The target was a TlpA family protein disulfide reductase from a Myxococcales bacterium.

Its sequence was: MLALVLALVASGASAVEPGDPAPAFAVPAIDGGADIRLEAYRGKVVYLDFWASWCAPCLTSLPQLDELQRELGDDGFQVVAVNVDTDPDKARRFLAKFGVAYPSATDPKGTVPSTYQISTMPTSFLIDANGVVRYVHEGFRQGDVGELRGRIRELLSVPAAPAR

The starting minibinder was: DNYNYVSVSIADGYLTVNVAPSKDDPDYGKAFYFRYDMSIKFKNDDEIIEKALDLFKENHPKPYERFKKKGLLKGVKVQ

Backbone model:
């Protein structure tokens, strides 16, 4: 009888989806500083952005994400990027060209995108203060910042876990 | 100018299909990327394009067929 066989179809790891905990990672900072660890950003709403210099739409998003960081950072929002260029100097030049100040990790082997099962770029994950993915953003087009801003403000405005 | 085209890029270990369809296409603003075995030697750009589009078809059949029907997969160039 085959009654047992039914169960093992379940659950191959699928792409990271809203409601999932964001997979942990720790990878070198592209600027040579301390490793970028996703867990270090608990308590903030994180926009985790995967990008490469060979990805033209990724380059379009860089200055817009930097502006969003400047707008919302004091409210508890953080952009964290993961770059997959085999030669990280290419990525450093674009970050410098656009004056990007938010942190980017360097992951030339593509380990973190594989963990997140990314198949397109840019791909980004909006992660709440508890480390739970709330939105997956694929691609980047004009007007996307407005929708992202609204989603971020919703997550930030969960009031107010009164804190301190 | 920057609409209604598809291009292919190759960088150390990655093949990429870059898409700039019309701005209302659901895949506007995306790059589809694939690891490839760097021991593979491509003779010319046509071989690079063929491999990248084969991978694109295998892994993303819906966008592939949509772009094919729109004529965007003809005359693809390596960037």
């Amino acid at each position: 009888m085959l009654a047992l066989v039914l169960a093992l179809v379940a659950s191959g790891a699928s792409a990271v989806e809203p409601g999932d905990p964001a997979p942990a990672f720790a990878v070198p900072a592209i600027d040579g500083g301390a490793d970028i660890r996703l867990e270090a950003y608990r308590g903030k709403v994180v926009y985790l952005d995967f990008w490469a210099s060979w990805c033209a739409p990724c380059l379009t998003s860089l200055p817009q994400l930097d502006e969003l960081q400047r707008e919302l950072g004091d409210d508890g929002f953080q952009v964290v990027a993961v770059n997959v260029d085999t030669d990280p100097d290419k990525a450093r030049r674009f970050l410098a060209k656009f004056g990007v100040a938010y942190p980017s990790a360097t992951d030339p082997k593509g380990t973190v995108p594989s963990t997140y099962q990314i198949s397109t770029m840019p791909t980004s994950f909006l992660i709440d203060a508890n480390g739970v993915v709330r939105y997956v953003h694929e691609g980047f087009r004009q007007g996307d910042v407005g929708e992202l801003r609204g989603r971020i403000r919703e997550l930030l405005s969960v009031p107010a876990a009164p804190a301190r | 100018d920057n609409y209604n085209y598809v291009s292919v890029s190759i960088a150390d270990g990655y093949l990429t299909v870059n898409v700039a369809p019309s701005k209302d296409d659901p895949d506007y603003g995306k790059a589809f990327y694939f690891r490839y075995d760097m021991s593979i030697k491509f003779k010319n750009d046509d071989e690079i394009i063929e491999k990248a589009l084969d991978l694109f078809k295998e892994n993303h059949p819906k966008p592939y067929e949509r772009f094919k029907k729109k004529g965007l997969l003809k005359g693809v160039k390596v960037q």

Every structure and binding outcome here was computed, and none was measured in an experiment.

The first candidate put tyrosine in place of the binder's Asp12 and lysine in place of Ala31, and it underperformed badly in silico. Asp12, in a loop, had made a backbone hydrogen bond to target Thr86. Ala31, on the third strand, had rested against target Cys55 while pairing its backbone with target Met121. The variant could not be placed reliably on the target, so neither swap could be singled out, and the starting sequence remained the working design.

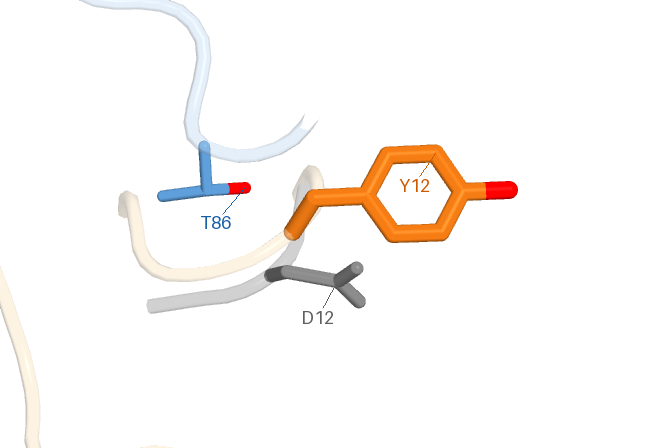
Tyrosine in place of Asp12 near target Thr86, with the old side chain gray, the new one orange and the target blue. These views use one predicted model apiece and draw its polar contacts as dashes; the text follows the consensus of the predictions, so the two can differ.

With alanine in place of Gly29 and valine in place of Ala31, predicted affinity increased sharply. Both positions kept their backbone hydrogen bonds, to target Phe140 and Met121 respectively. Ala29 now touched target Pro57, and Val31 met the target's Trp54 and Pro57 instead of Cys55. Binder Tyr28 also gained contact with target Phe140 and Gln142, although binder Asp25 lost its bond to target Arg141. Better nonpolar packing was a plausible explanation, and both swaps entered the working design.

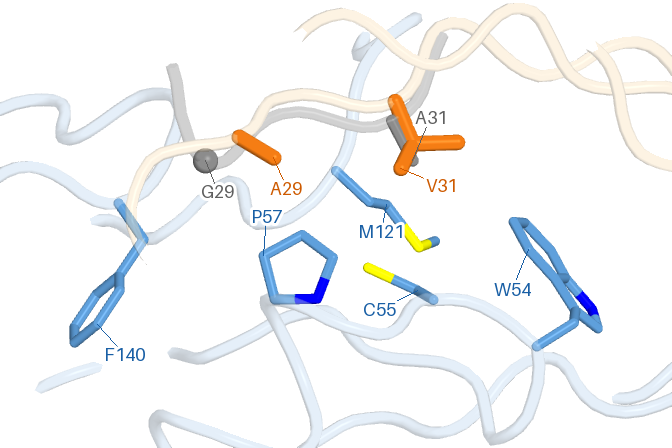
Alanine in place of Gly29 and valine in place of Ala31, with target Trp54, Cys55, Pro57, Met121 and Phe140.

Serine in place of Lys30, together with leucine in place of Arg35, was predicted to impair binding. On the third strand, Lys30 had lain against target Thr120 and Gly139, which the short serine only grazed. Arg35 had donated a hydrogen bond to the backbone of target Pro108, something a leucine side chain cannot do. Either loss could have mattered, and the pair was dropped.

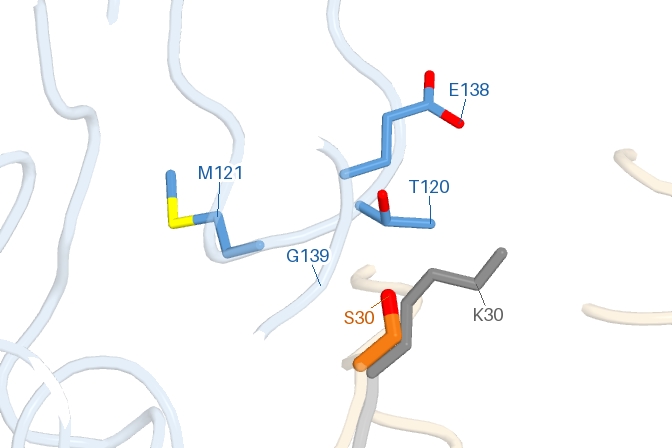
Serine in place of Lys30, with target Thr120, Met121, Glu138 and Gly139.

Next came tryptophan in place of Tyr14 and phenylalanine in place of Ala29, a combination computed to be unfavorable. On the second strand, Trp14 kept the contact with target Trp54 and added a hydrogen bond to target Thr86. Phe29 held its backbone bond but leaned on target Arg141 instead of Pro57, while binder Tyr28 left the target's Phe140, Arg141 and Gln142 for Ala56 and Pro57. The bulky phenylalanine may have displaced its neighbor.

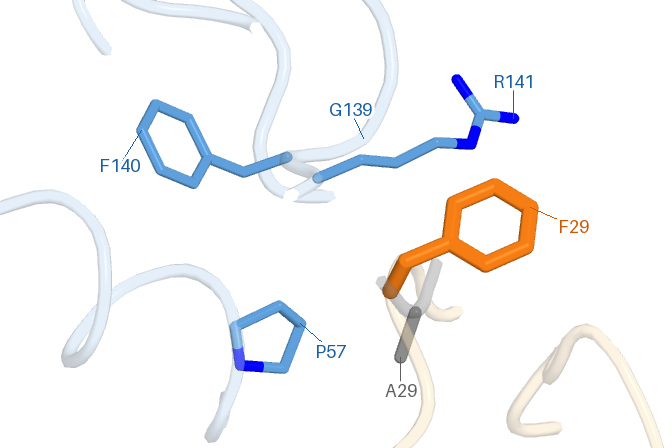
Phenylalanine in place of Ala29, with target Pro57, Gly139, Phe140 and Arg141.

A single swap, glutamate in place of Phe32, decreased predicted affinity. The ring had rested on target Thr120, and glutamate kept that contact and even added a hydrogen bond there. But binder Tyr28, Ala29 and Lys30 lost their contacts with target Phe140, Pro57 and Gly139, respectively. A charged group is costly to strip of water, and the new bond apparently did not repay that cost and the looser fit nearby.

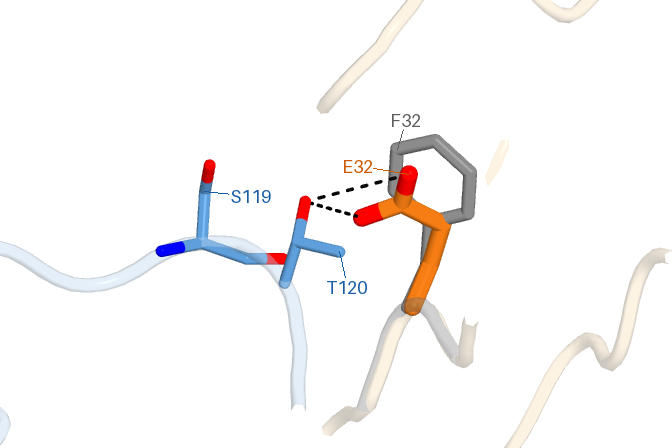
Glutamate in place of Phe32, beside target Ser119 and Thr120.

Alanine in place of Asp12 and threonine in place of Tyr28 left predicted affinity about the same. Ala12 kept the backbone bond to target Thr86 while removing a negative charge close to target Asp85. Thr28 touched target Pro57, giving up the tyrosine's hold on target Phe140, Arg141 and Gln142. Relief of repulsion may have offset lost packing, but the effects were not separated. Neither swap was kept.

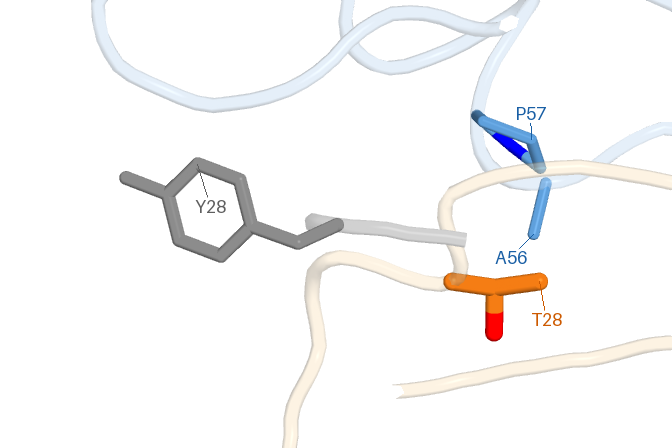
Threonine in place of Tyr28 near target Ala56 and Pro57, with the old binder laid onto the new pose.

The candidate with isoleucine in place of Pro26 and glycine in place of Asp27 outperformed the working design in silico. Ile26, like the proline, only brushed the target around Pro57. Where Asp27 had leaned against target Thr60, Gly27 made a backbone hydrogen bond to it, and binder Tyr3 gained a hydrogen bond to target Arg141. Losing proline and gaining glycine both free the backbone, which may have let this loop settle better. Both swaps were carried forward.

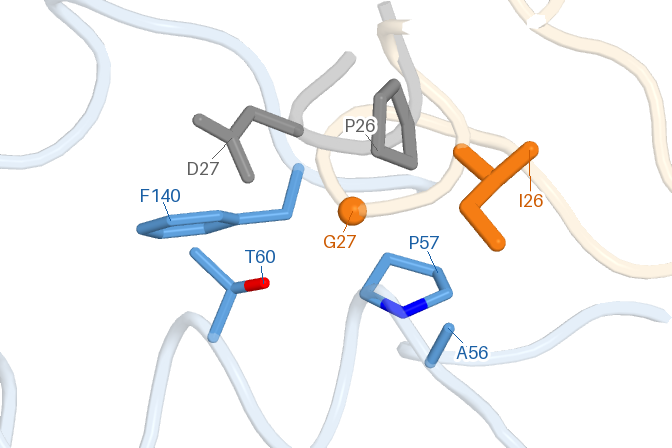
Isoleucine in place of Pro26 and glycine in place of Asp27, with target Ala56, Pro57, Thr60 and Phe140.

Leucine in place of Thr16 and lysine in place of Tyr28 were together predicted to impair binding severely. Leu16, on the second strand, touched target Trp54 as threonine had. The visible change was in the loop, where Tyr28 had spread across the target's Thr60, Phe140, Arg141 and Gln142, and lysine hardly engaged the surface. Losing the broad ring, and bringing a positive charge near target Arg141, offered a likely explanation.

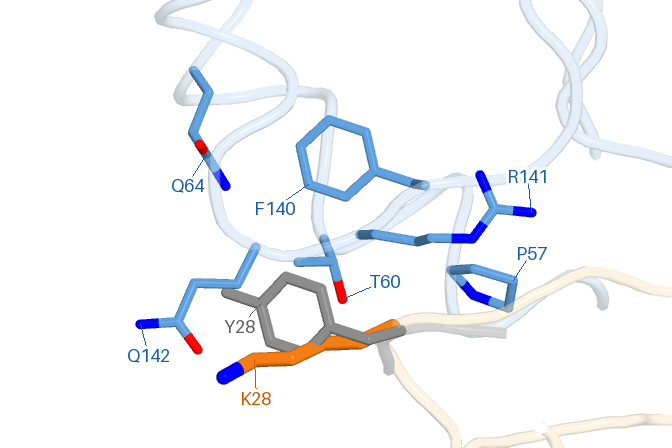
Lysine in place of Tyr28, with target Thr60, Phe140, Arg141 and Gln142.

When arginine went in place of Lys30 and alanine in place of Val31, predicted affinity decreased. Arg30 added a hydrogen bond to target Thr120 and a salt bridge to target Glu138. Ala31 kept the backbone pairing but lost valine's contact with target Pro57. Farther away, binder Asp1 and Tyr3 let go of target Arg141, and binder Ala11 left target Trp54. The new polar contacts seemed not to cover these losses.

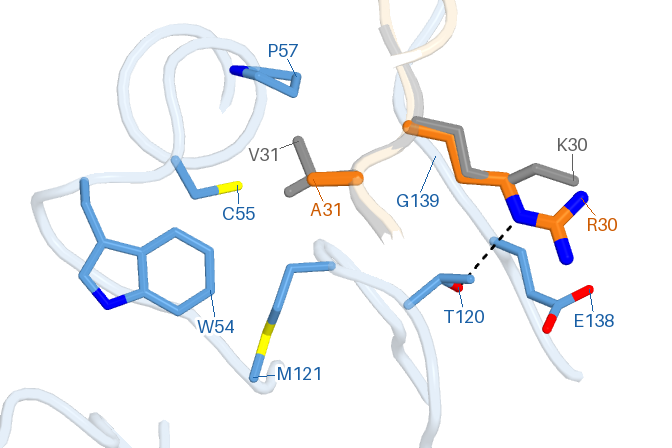
Arginine in place of Lys30 and alanine in place of Val31, with target Trp54, Pro57, Thr120, Met121 and Glu138.

Tryptophan in place of Val31, paired with arginine in place of Phe32, was computed to be strongly unfavorable. Val31 had sat against target Pro57 with its backbone bonded to target Met121, and Phe32 had covered target Thr120. No dependable bound arrangement emerged, so there were no new contacts to read. Tryptophan may have been too large for a spot where the backbones met, though the arginine could also have contributed.

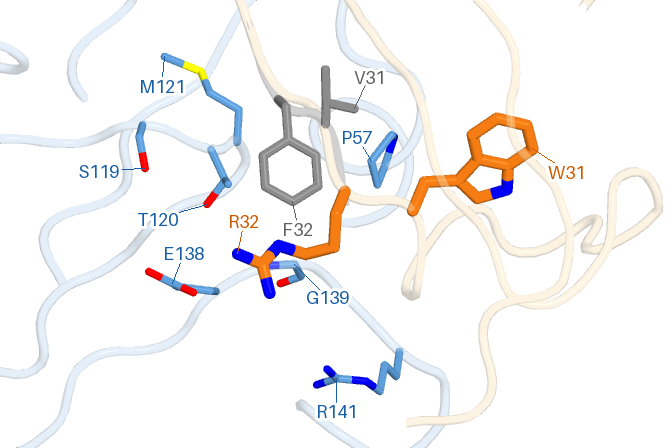
Tryptophan in place of Val31 and arginine in place of Phe32, laid onto the earlier design's pose near target Pro57, Thr120 and Met121.

Another candidate carried glutamine in place of Tyr28 and tyrosine in place of Phe32, and it underperformed in silico. Tyr32 met target Thr120 as phenylalanine had. Gln28 stayed with target Arg141 and Gln142, hydrogen bonding to the latter's backbone, but lost target Thr60 and Phe140. Binder Asp1 and Tyr3 again released target Arg141. An added hydrogen bond looked like a poor exchange for aromatic coverage.

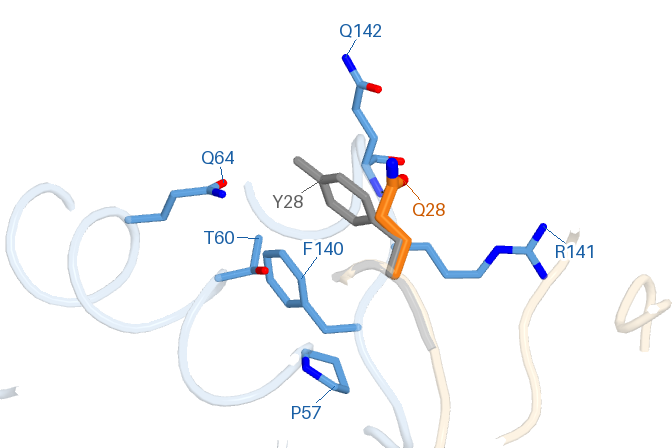
Glutamine in place of Tyr28, with target Thr60, Phe140, Arg141 and Gln142.

With arginine in place of Tyr33 as the only swap, predicted affinity decreased steeply. From the third strand, the tyrosine had nestled among the target's Trp54, Ile118, Ser119, Thr120 and Met121 and hydrogen bonded to the Ile118 backbone. Arginine made a backbone bond with target Ser119 but kept only the Trp54 packing, and binder Arg35 lost its bond to target Pro108. A flexible, charged chain seemed ill suited to this partly nonpolar pocket.

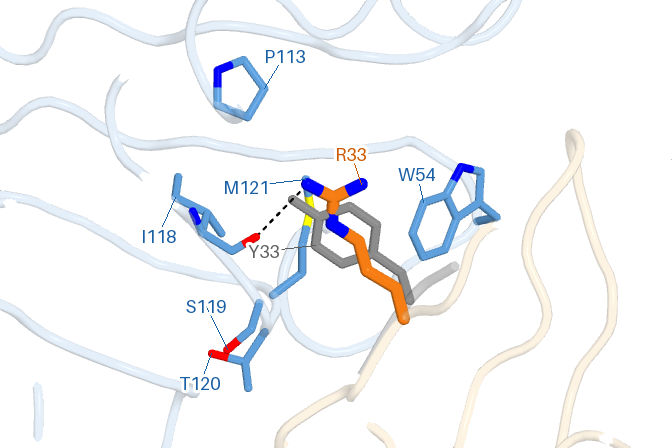
Arginine in place of Tyr33, among target Trp54, Pro113, Ile118, Ser119, Thr120 and Met121.

Arginine in place of Tyr28 and phenylalanine in place of Tyr33 were jointly computed to be unfavorable. Phe33 preserved the ring's packing and made a backbone bond with target Ser119, but without a hydroxyl it lost the bond to target Ile118. Arg28 retained only target Gln142 from the tyrosine's former partners. Because both positions gave something up, the value of that hydroxyl remained unsettled.

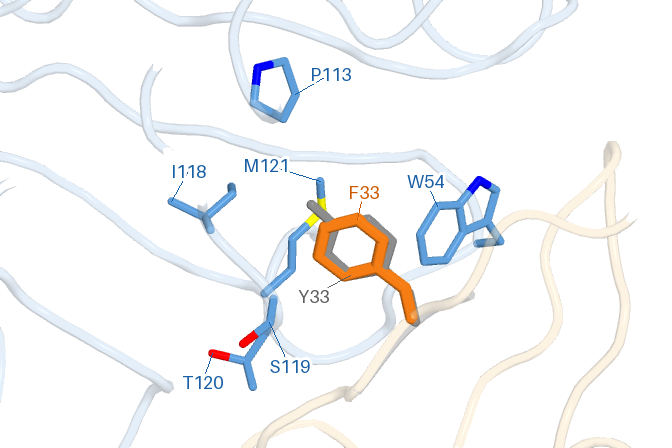
Phenylalanine in place of Tyr33, among target Trp54, Pro113, Ile118, Ser119, Thr120 and Met121.

Glycine in place of Tyr28, on its own, was predicted to impair binding. The broad contact with target Thr60, Phe140, Arg141 and Gln142 dwindled to a faint touch on Phe140 and Arg141, and binder Ala11 came away from target Trp54. This candidate isolated position 28 and supported the idea that its ring contributed. The tyrosine stayed.

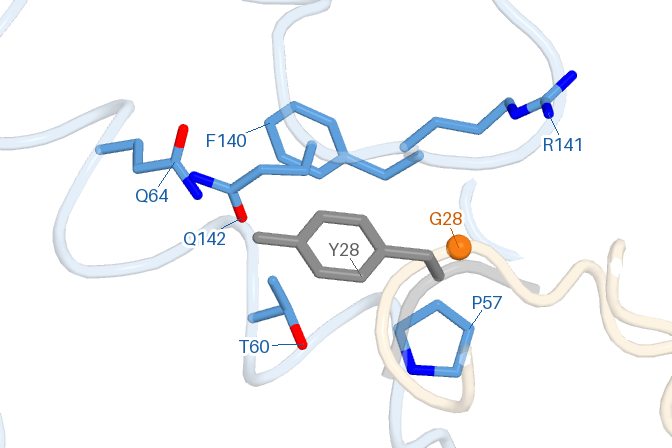
Glycine in place of Tyr28, with target Thr60, Phe140, Arg141 and Gln142.

Glycine in place of Ala29, restoring the starting residue, was predicted to improve binding. The backbone bond to target Phe140 survived, while the methyl group's contact with target Pro57 disappeared. Binder Lys30 traded its contact with target Gly139 for a salt bridge with target Glu138. Glycine may have eased the turn into the third strand, and alanine may never have driven the earlier paired gain, although the loop had changed since then. This swap joined the working design.

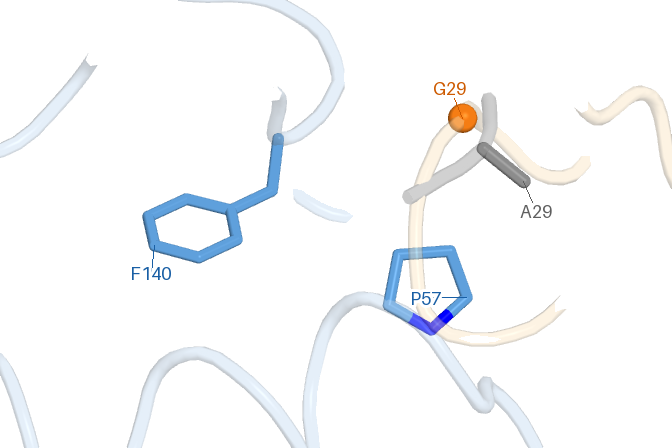
Glycine in place of Ala29, with target Pro57 and Phe140.

Threonine in place of Lys30 was computed to be roughly neutral. It kept the contact with target Thr120 and gave up the salt bridge with target Glu138. That suggested the bridge was worth little, as is common for charge pairs exposed to water, and was probably not the main reason for the preceding gain. Lysine was retained.

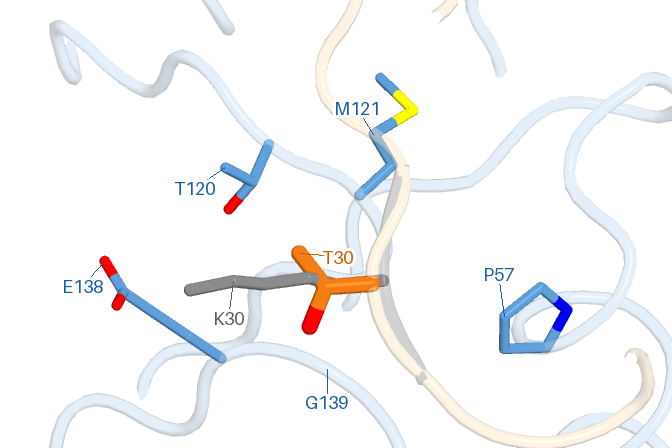
Threonine in place of Lys30, with target Thr120, Met121, Glu138 and Gly139.

A candidate with threonine in place of Ser7 and alanine in place of Val31 performed about level with the working design in silico. Position 7, on the first strand, had no lasting contact with the target either way. Ala31 kept the bond to target Met121 but lost valine's contacts with target Trp54 and Cys55, while binder Tyr14 gained a hydrogen bond to the backbone of target Val84. That may have compensated, and valine appeared dispensable in this setting. Neither swap was adopted.

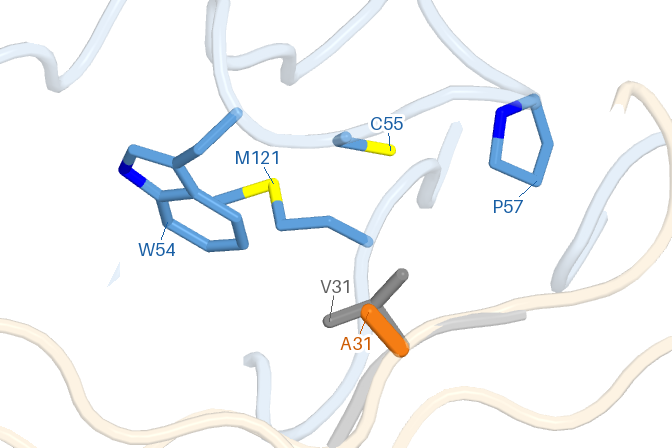
Alanine in place of Val31, with target Trp54, Cys55, Pro57 and Met121.

Lysine in place of Arg35 made no appreciable difference to predicted affinity. Arginine's hydrogen bond to the backbone of target Pro108 was lost, and lysine merely skimmed the target's Thr86 and Pro108. The bond therefore seemed inessential, at least with a long, positive side chain still present. Arginine stayed.

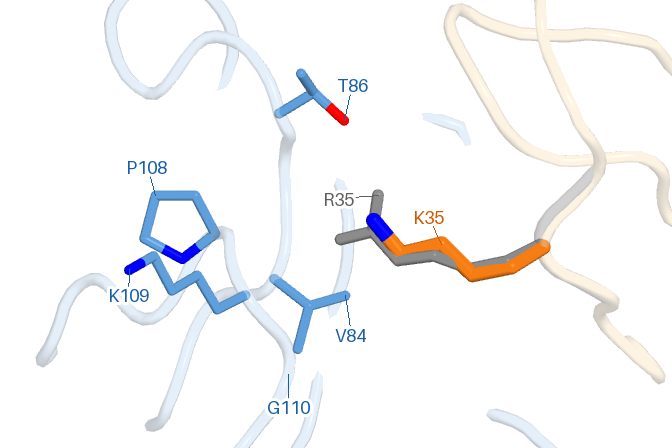
Lysine in place of Arg35, with target Val84, Thr86, Pro108, Lys109 and Gly110.

The best design overall carried isoleucine in place of Pro26, glycine in place of Asp27 and valine in place of Ala31, with position 29 back at glycine. It far outperformed the start in silico, and its interface was predicted with confidence.

Its sequence was: DNYNYVSVSIADGYLTVNVAPSKDDIGYGKVFYFRYDMSIKFKNDDEIIEKALDLFKENHPKPYERFKKKGLLKGVKVQ

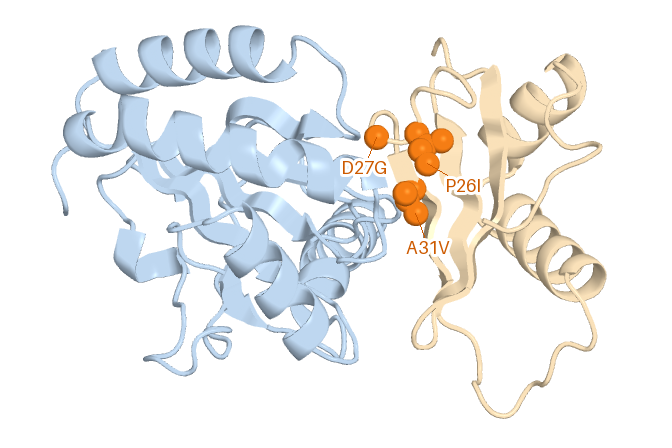
The whole final complex, with the target pale blue, the binder pale orange and side chains that differ from the start as orange spheres.

So what did this target want from a binder? The predictions favored a loop and strand held by backbone hydrogen bonds, from binder positions 27, 29 and 31 to target Thr60, Phe140 and Met121, with aromatic side chains around them. Binder Tyr33 filled the pocket between target Trp54 and Met121, Tyr28 covered the target from Phe140 to Gln142, and Phe32 lay over target Thr120. Binder Ala11, Tyr14 and Thr16 completed the packing around target Trp54.

Between the rings, the predictions favored compact binder residues: glycine at 29, glycine at 27 together with isoleucine at 26, and valine at 31, where alanine was tolerated in one setting. Positions 30 and 35 were more forgiving, accepting threonine and lysine respectively. The predictions went against candidates with large side chains at 29 or 31, and against those that traded a ring at 28, 32 or 33 for a charge. Extra hydrogen bonds and salt bridges generally did not raise predicted affinity when they came at the price of packing.